Client: The target is a conserved plasmid protein from Treponema primitia, possibly a single domain of it: MGYEIRFLDSALEDVDSIIVYLSQFYPSTPQKFLDALERCTVNLKNNPVMYALYPDNPAFRRVVLSDYLVFYKVDEEKSLVEIYRILHGSRNLSQNIPEQGSQ

The starting binder is a nanobody: QVQLQESGGGLVQAGGSLRLSCAASGSISSILYTGWYRQAPGKEREFVAGITYSGSTIYADSVKGRFTISRDNDTVYLQMNSLKPEDTAVYYCAAVLLSGSDSVDLYQYWGQGTQVTVSS

Backbone model:
């Protein structure tokens, strides 16, 4: 039917860091982020190519989620979306994305 | 088919202690965040404490130094010391988790609540 979503360990670690960071402002702030992330996964299940390729490394696609960027790959053979990283948009993305490469 | 079950509530005198438990059961891949919330009669539900995937802890200012959240496997605990009458409330646990074996769906689950009553 639709695609399945999988969070790689690196993406789970990113979520953890984001929750800790956001909790410094208001207790409800991490919840708003998690709600947005849940809606993002629903959209990706239904249309995994909905979002543009990331120009600096087209092995990835990129979703804008408030102040964060979700980087993912689509495995069409397995009908699988793999979420690799979730990074704040102000970060140096070349240091955080190309470290693994598409090799 | 994930379920959260709170336990450990009850009646205690001011200055006493209680330990709440939140046990998660079902098909769980990862627990991203577990929180304790409380609601006193006539008031809005408020955040009490939370614990992240890596074990980092978060506390509301009103409970810092008195409450400790911890996790052992799929059970999250809230140790409540130096209890005050204003801590009287129904306490709920809620978890944001990934479920399933290969495909993971992100869900938020709530327990049914456990009553904590602190007498003066």
């Amino acid at each position: 039917m639709g695609y399945e979503i999988r969070f790689l360990d690196s993406a789970l670690e990113d979520v953890d860091s984001i929750i800790v960071y956001l909790s410094q402002f208001y207790p409800s702030t991490p919840q708003k982020f998690l709600d947005a992330l849940e809606r993002c996964t629903v959209n990706l299940k239904n249309n995994p190519v909905m979002y543009a390729l990331y120009p600096d490394n087209p092995a990835f696609r990129r979703v804008v989620l408030s102040d964060y960027l979700v980087f993912y790959k689509v495995d069409e053979e397995k009908s699988l979306v793999e979420i690799y990283r979730i990074l704040h948009g102000s970060r140096n993305l070349s240091q955080n994305i190309p470290e693994q490469g598409s090799q | 088919q994930v379920q959260l079950q709170e336990s450990g509530g009850g009646l205690v005198q001011a200055g006493g202690s209680l330990r709440l438990s939140c046990a998660a059961s079902g098909s769980i891949s990862s627990i991203l965040y577990t929180g304790w919330y409380r609601q006193a009669p006539g008031k809005e539900r408020e955040f009490v404490a939370g614990i992240t995937y890596s074990g980092s802890t978060i506390y509301a200012d009103s409970v810092k130094g008195r409450f400790t959240i911890s996790r052992d496997n799929d059970t999250v605990y809230l140790q409540m010391n130096s209890l005050k009458p204003e801590d009287t409330a129904v306490y709920y646990c809620a978890a944001v988790l990934l479920s399933g074996s290969d495909s993971v769906d992100l869900y938020q689950y709530w327990g049914q609540g456990t009553q904590v009553t602190v007498s003066s």

Where do they meet?

Consultant: Mostly on the target's helices, with a strand alongside. The binder's CDR2 hydrogen-bonds to target Asp16, while CDR1's Tyr33 lies against target Ile19 and Leu34. CDR3 reaches the strand around target Ile5 and Phe7, and the helix bearing Leu37, Glu38 and Lys45. Numbering is sequential along each chain. All structures and binding effects here are computed, not measured.

Client: Take the best design so far as the parent each time. Say we engineer L106G into CDR3. Gain, loss, or no real change in binding?

Consultant: A predicted loss. Binder Leu106 nestles against target Phe7, Leu37 and Glu38, whereas glycine, with no side chain, only grazes Glu38. The binder shifts, and its Asp105 loses a salt bridge to target Lys45.

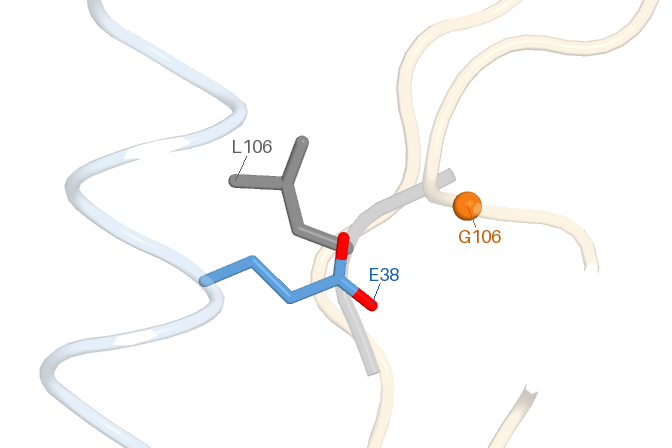
L106G near target Glu38, with the old side chain gray, the new residue orange and the target blue. These views use one predicted model apiece and draw its polar contacts as dashes; only those that persist from model to model count as bonds in the text.

Client: Tell me if L106N compromises binding.

Consultant: Yes, in the model it does. Asparagine is near leucine's size but polar, and gives up target Phe7 and Leu37. Binder Tyr107 now leans on target Glu38, but the binder moves and the Lys45 salt bridge again breaks.

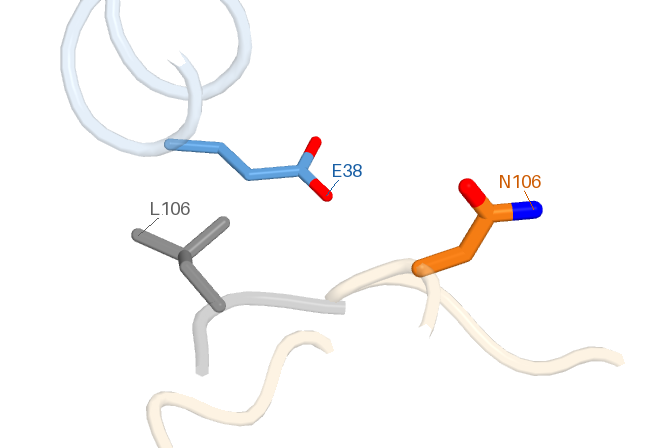
L106N near target Glu38, with the old binder laid onto the new pose.

Client: Does L106E favour binding or disfavour it?

Consultant: The prediction disfavours it. A negative charge probably suits neither the target's greasy patch nor its acidic Glu38. The changes resemble asparagine's, and binder Tyr53 also loses its backbone hydrogen bond to target Asp16.

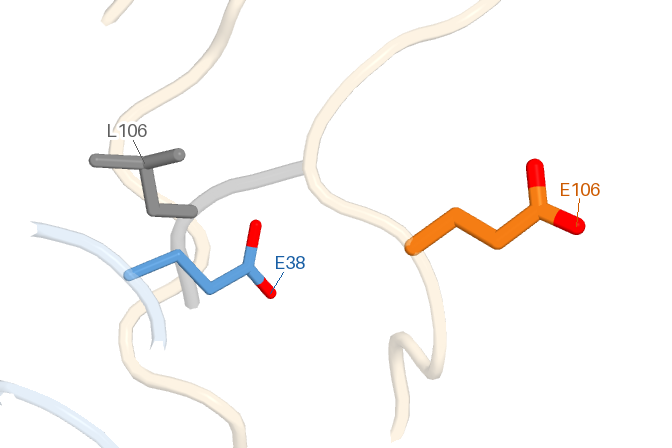
L106E near target Glu38, with the old binder laid onto the new pose.

Client: Would S103N, also in CDR3, strengthen how the binder grips the target?

Consultant: Yes, it is predicted to. Binder Ser103 rests against target Glu4, whereas Asn103 makes a backbone-to-backbone hydrogen bond with target Phe7. Binder Val104 gains contact with target Arg6, and Leu32 with target Leu12, though binder Asp105 comes near the like-charged target Glu4. Since the new bond uses the backbone, asparagine probably acts through loop shape. This mutant becomes the parent.

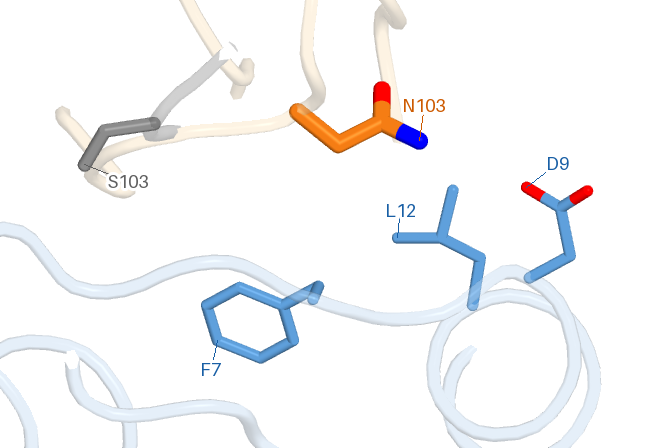
S103N with target Phe7, Asp9 and Leu12, the old binder laid onto the new pose.

Client: Does Q108K in CDR3 help or hurt?

Consultant: Neither, by prediction. Binder Gln108 hydrogen-bonds to target Gln31; lysine trades that for a salt bridge with target Asp35, keeping the backbone bond to target Glu38. The exchange seems even, and the parent stays.

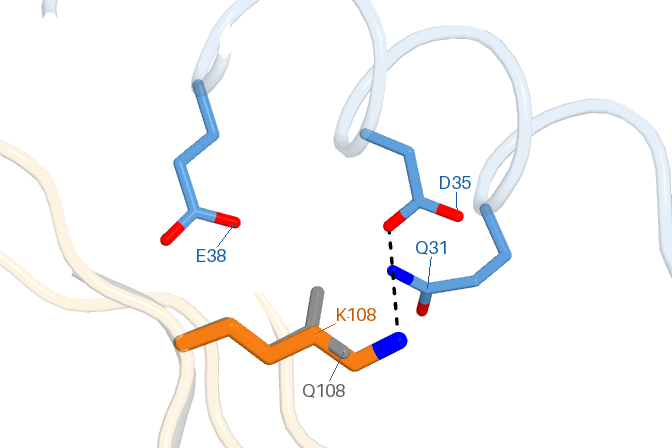
Q108K with target Gln31, Asp35 and Glu38.

Client: Say we introduce L106Y. Gain, loss, or no real change?

Consultant: A computed gain. Tyrosine keeps leucine's contacts with target Phe7, Leu37 and Glu38, reaches Thr41, and hydrogen-bonds to the backbone of target Leu34. Its ring offers a broad nonpolar surface while its hydroxyl finds a partner, apparently outweighing the loss of binder Gln108's backbone bond to target Glu38. L106Y joins S103N in the parent.

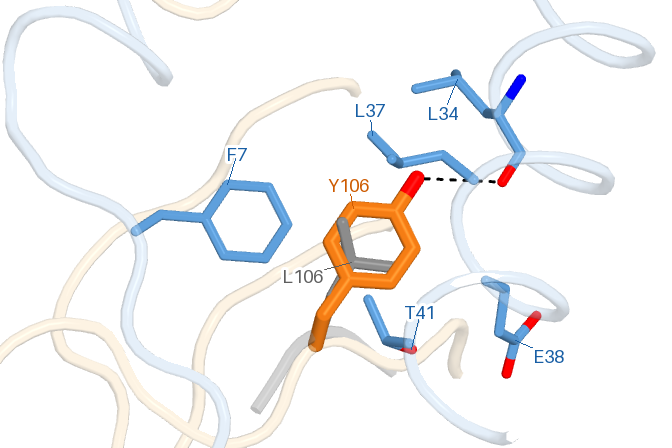
L106Y with target Phe7, Leu34, Leu37, Glu38 and Thr41.

Client: Tell me if Q108K compromises binding in this parent.

Consultant: Yes, severely, in the model. Lysine again swaps target Gln31 for Asp35, and lies against Glu38. This time binder Asn103 loses its bond to target Phe7, and Val104 its contact with target Ile5. That loosening along the strand may be the cost.

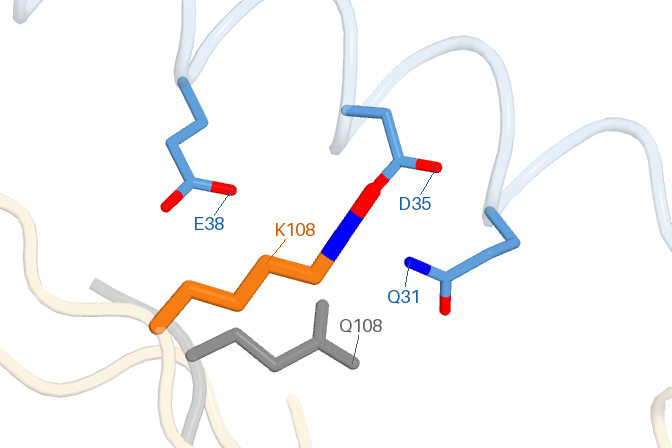
Q108K with target Gln31, Asp35 and Glu38.

Client: Does Y106F favour binding or disfavour it?

Consultant: It is strongly disfavoured in the prediction. Phenylalanine touches the same target side chains but lacks the hydroxyl that bonds to target Leu34. Binder Val104 also leaves target Ile5 and Arg6, although Gln108 regains its backbone bond to target Glu38. The hydroxyl probably helps hold the whole loop in place.

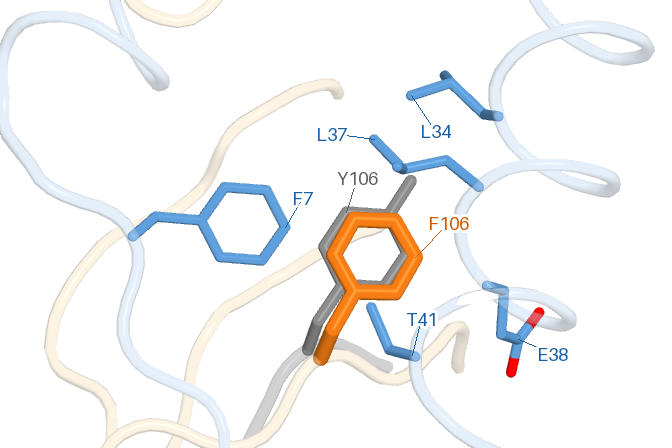
Y106F with target Phe7, Leu34, Leu37, Glu38 and Thr41.

Client: Would Y107K, next along CDR3, strengthen the grip?

Consultant: Yes, the modelled grip is stronger. Both tyrosine and lysine only skim target Glu38, so the contacts don't explain it. A positive charge may suit this acidic neighbourhood, but no salt bridge appears. The parent is now S103N/L106Y/Y107K.

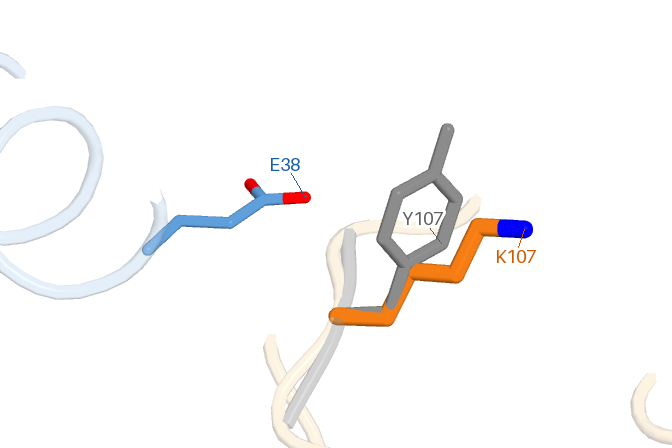
Y107K near target Glu38.

Client: Does Y106K help or hurt?

Consultant: It is predicted to hurt badly. Binder Tyr106 fits against target Phe7 and Leu37 and bonds to Leu34; with lysine, the binder has no reliable placement, so new contacts can't be read. A flexible, charged chain is presumably a poor substitute for that ring and hydroxyl.

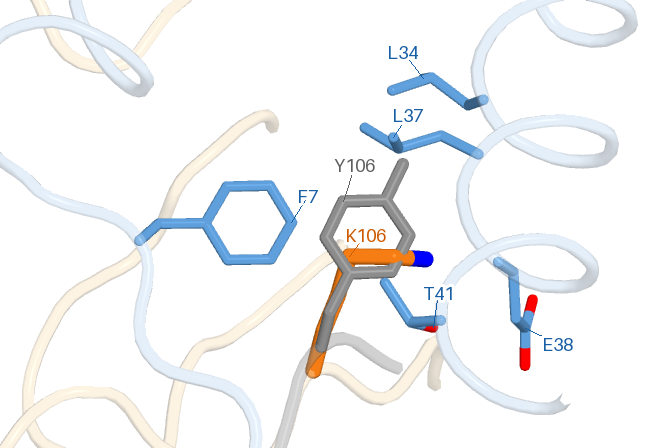
Y106K with target Phe7, Leu34, Leu37, Glu38 and Thr41.

Client: Say we add Q108K now that Lys107 is present. Gain, loss, or no real change?

Consultant: No real change is expected. The hydrogen bond to target Gln31 again gives way to a salt bridge with Asp35, without the losses along the strand. The mutation's effect evidently depends on its neighbours, and it is not carried forward.

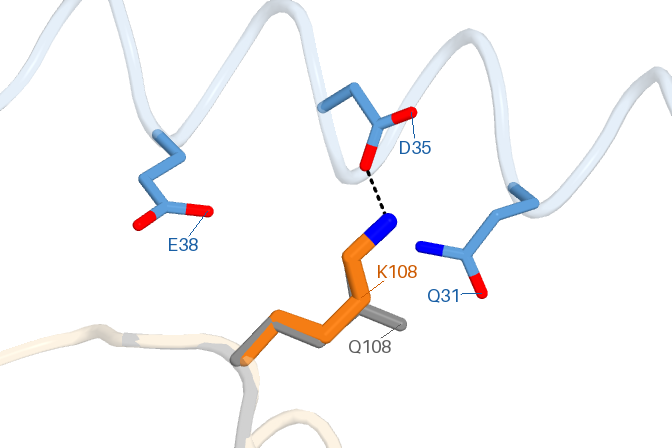
Q108K with target Gln31, Asp35 and Glu38.

Client: Tell me if the reversion N103S compromises binding.

Consultant: Yes, predicted binding falls sharply. Serine loses the backbone bond to target Phe7 and finds no lasting partner. Binder Val104 comes away from target Ile5 and Arg6, and Leu98 from target Leu12. That supports the idea that asparagine shapes the loop.

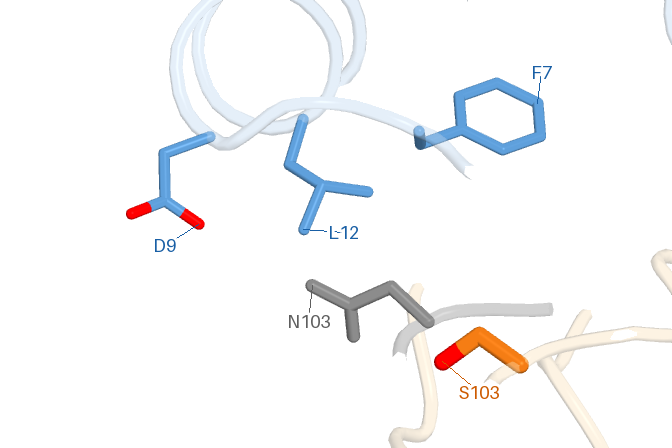
N103S with target Phe7, Asp9 and Leu12.

Client: Does T52A in CDR2 favour binding or disfavour it?

Consultant: Neither, the model suggests. Binder Thr52 hydrogen-bonds to target Asp16 and touches Ile19, while alanine hardly reaches either. Binder Tyr53 and Ser54 also bond to that aspartate, which may make threonine dispensable. The parent keeps Thr52.

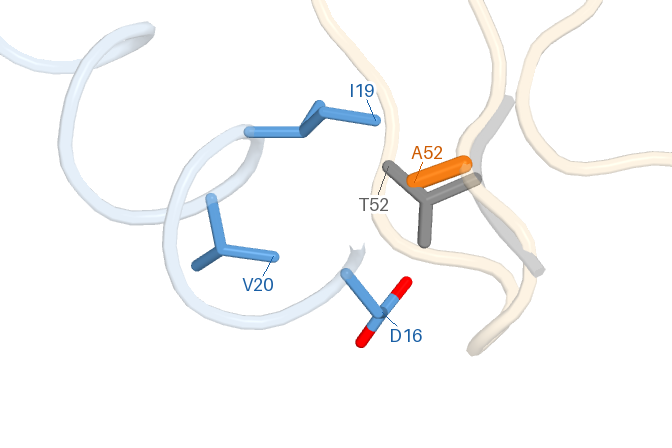
T52A with target Asp16, Ile19 and Val20.

Client: Would V96F, at the start of CDR3, strengthen the grip?

Consultant: No, predicted binding stays roughly where it is. Valine touches target Leu34, and the larger ring adds Gln31 and Asp35. Binder Leu32 reaches target Val15, while binder Gln108 exchanges its bond to target Gln31 for a backbone bond to Glu38. The extra bulk seems to rearrange contacts without net benefit, so valine stays.

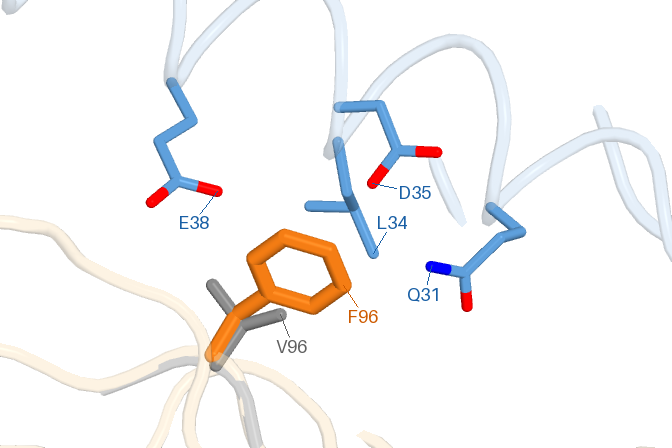
V96F with target Gln31, Leu34, Asp35 and Glu38.

Client: Does Y53H in CDR2 help or hurt?

Consultant: Neither, as computed. Histidine loses tyrosine's close fit against target Asp16 but keeps the backbone hydrogen bond to it. The main chain probably matters more here than the choice of ring. The parent is unchanged.

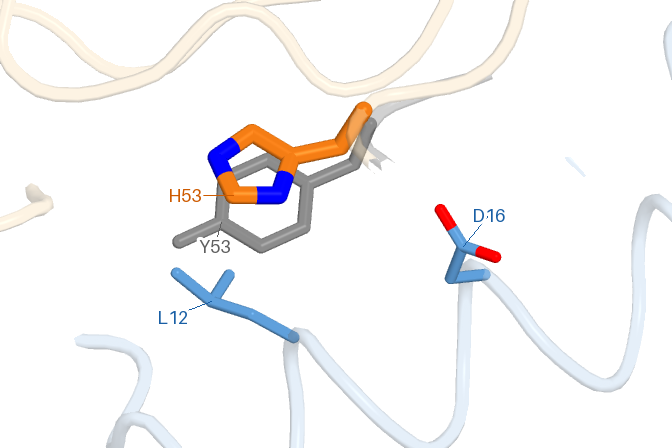
Y53H with target Leu12 and Asp16.

Client: Say we engineer Y33T into CDR1. Gain, loss, or no real change?

Consultant: A large predicted loss. Binder Tyr33 spans target Ile19 and Leu34, but threonine reaches only Ile19. The binder shifts: its framework Phe47 slides from target Pro27 to Ser23 and Gln24, its Tyr37 loses a hydrogen bond to target Gln31, and its Thr52 loses one to target Asp16. The long aromatic side chain seems to brace the binder's position.

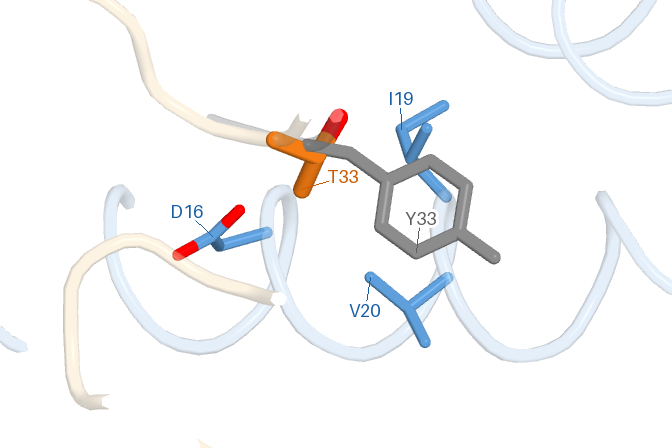
Y33T with target Asp16, Ile19 and Val20, the old binder laid onto the new pose.

Client: Tell me if V104I in CDR3 compromises binding.

Consultant: No, modelled binding is intact, though no better. Valine lies along target Glu4, Ile5 and Arg6, and isoleucine keeps Ile5 and Arg6. Both are branched and nonpolar, and either seems to suit the strand. The parent retains valine.

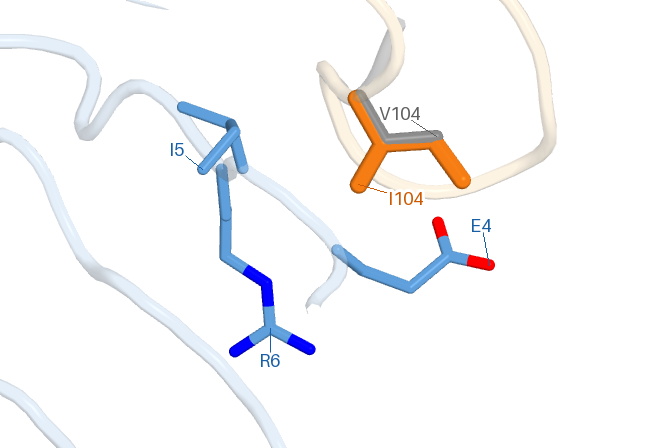
V104I with target Glu4, Ile5 and Arg6.

Client: Which design comes out best overall?

Consultant: S103N/L106Y/Y107K, with a confidently modelled interface and far better predicted binding than the start: QVQLQESGGGLVQAGGSLRLSCAASGSISSILYTGWYRQAPGKEREFVAGITYSGSTIYADSVKGRFTISRDNDTVYLQMNSLKPEDTAVYYCAAVLLSGSDNVDYKQYWGQGTQVTVSS

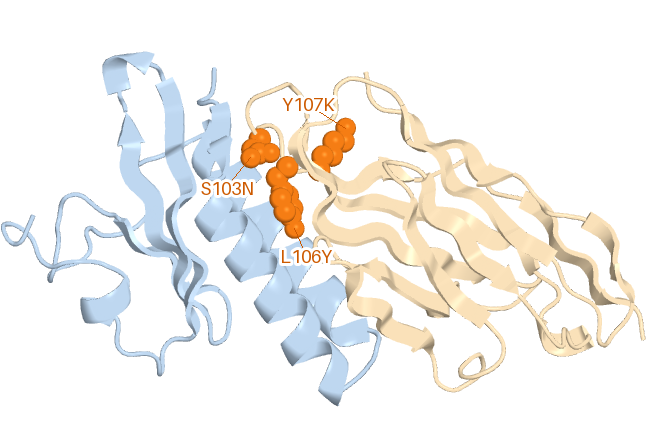
The final complex, with the target pale blue, the binder pale orange and the side chains that differ from the start as orange spheres.

Client: So what does this target want from a binder?

Consultant: The predictions favour tyrosine at binder position 106, its ring against target Phe7 and Leu37 and its hydroxyl bonded to the backbone of Leu34. They favour Asn103, apparently to seat CDR3 along the target strand, and a large side chain like Tyr33 spanning target Ile19 and Leu34. Lysine is preferred to tyrosine at binder 107, for unclear reasons.

Around these, binder Asp102 and Asp105 form salt bridges with target Arg6 and Lys45, and CDR2 bonds to target Asp16, though neither salt bridge is tested by mutating it. Binder positions 52, 53, 96 and 104 tolerate the substitutions tried. The predictions argue against glycine, asparagine or a charge at 106, removing that tyrosine's hydroxyl, serine at 103 and threonine at 33. Lysine at 108 is neutral at best, despite its salt bridge.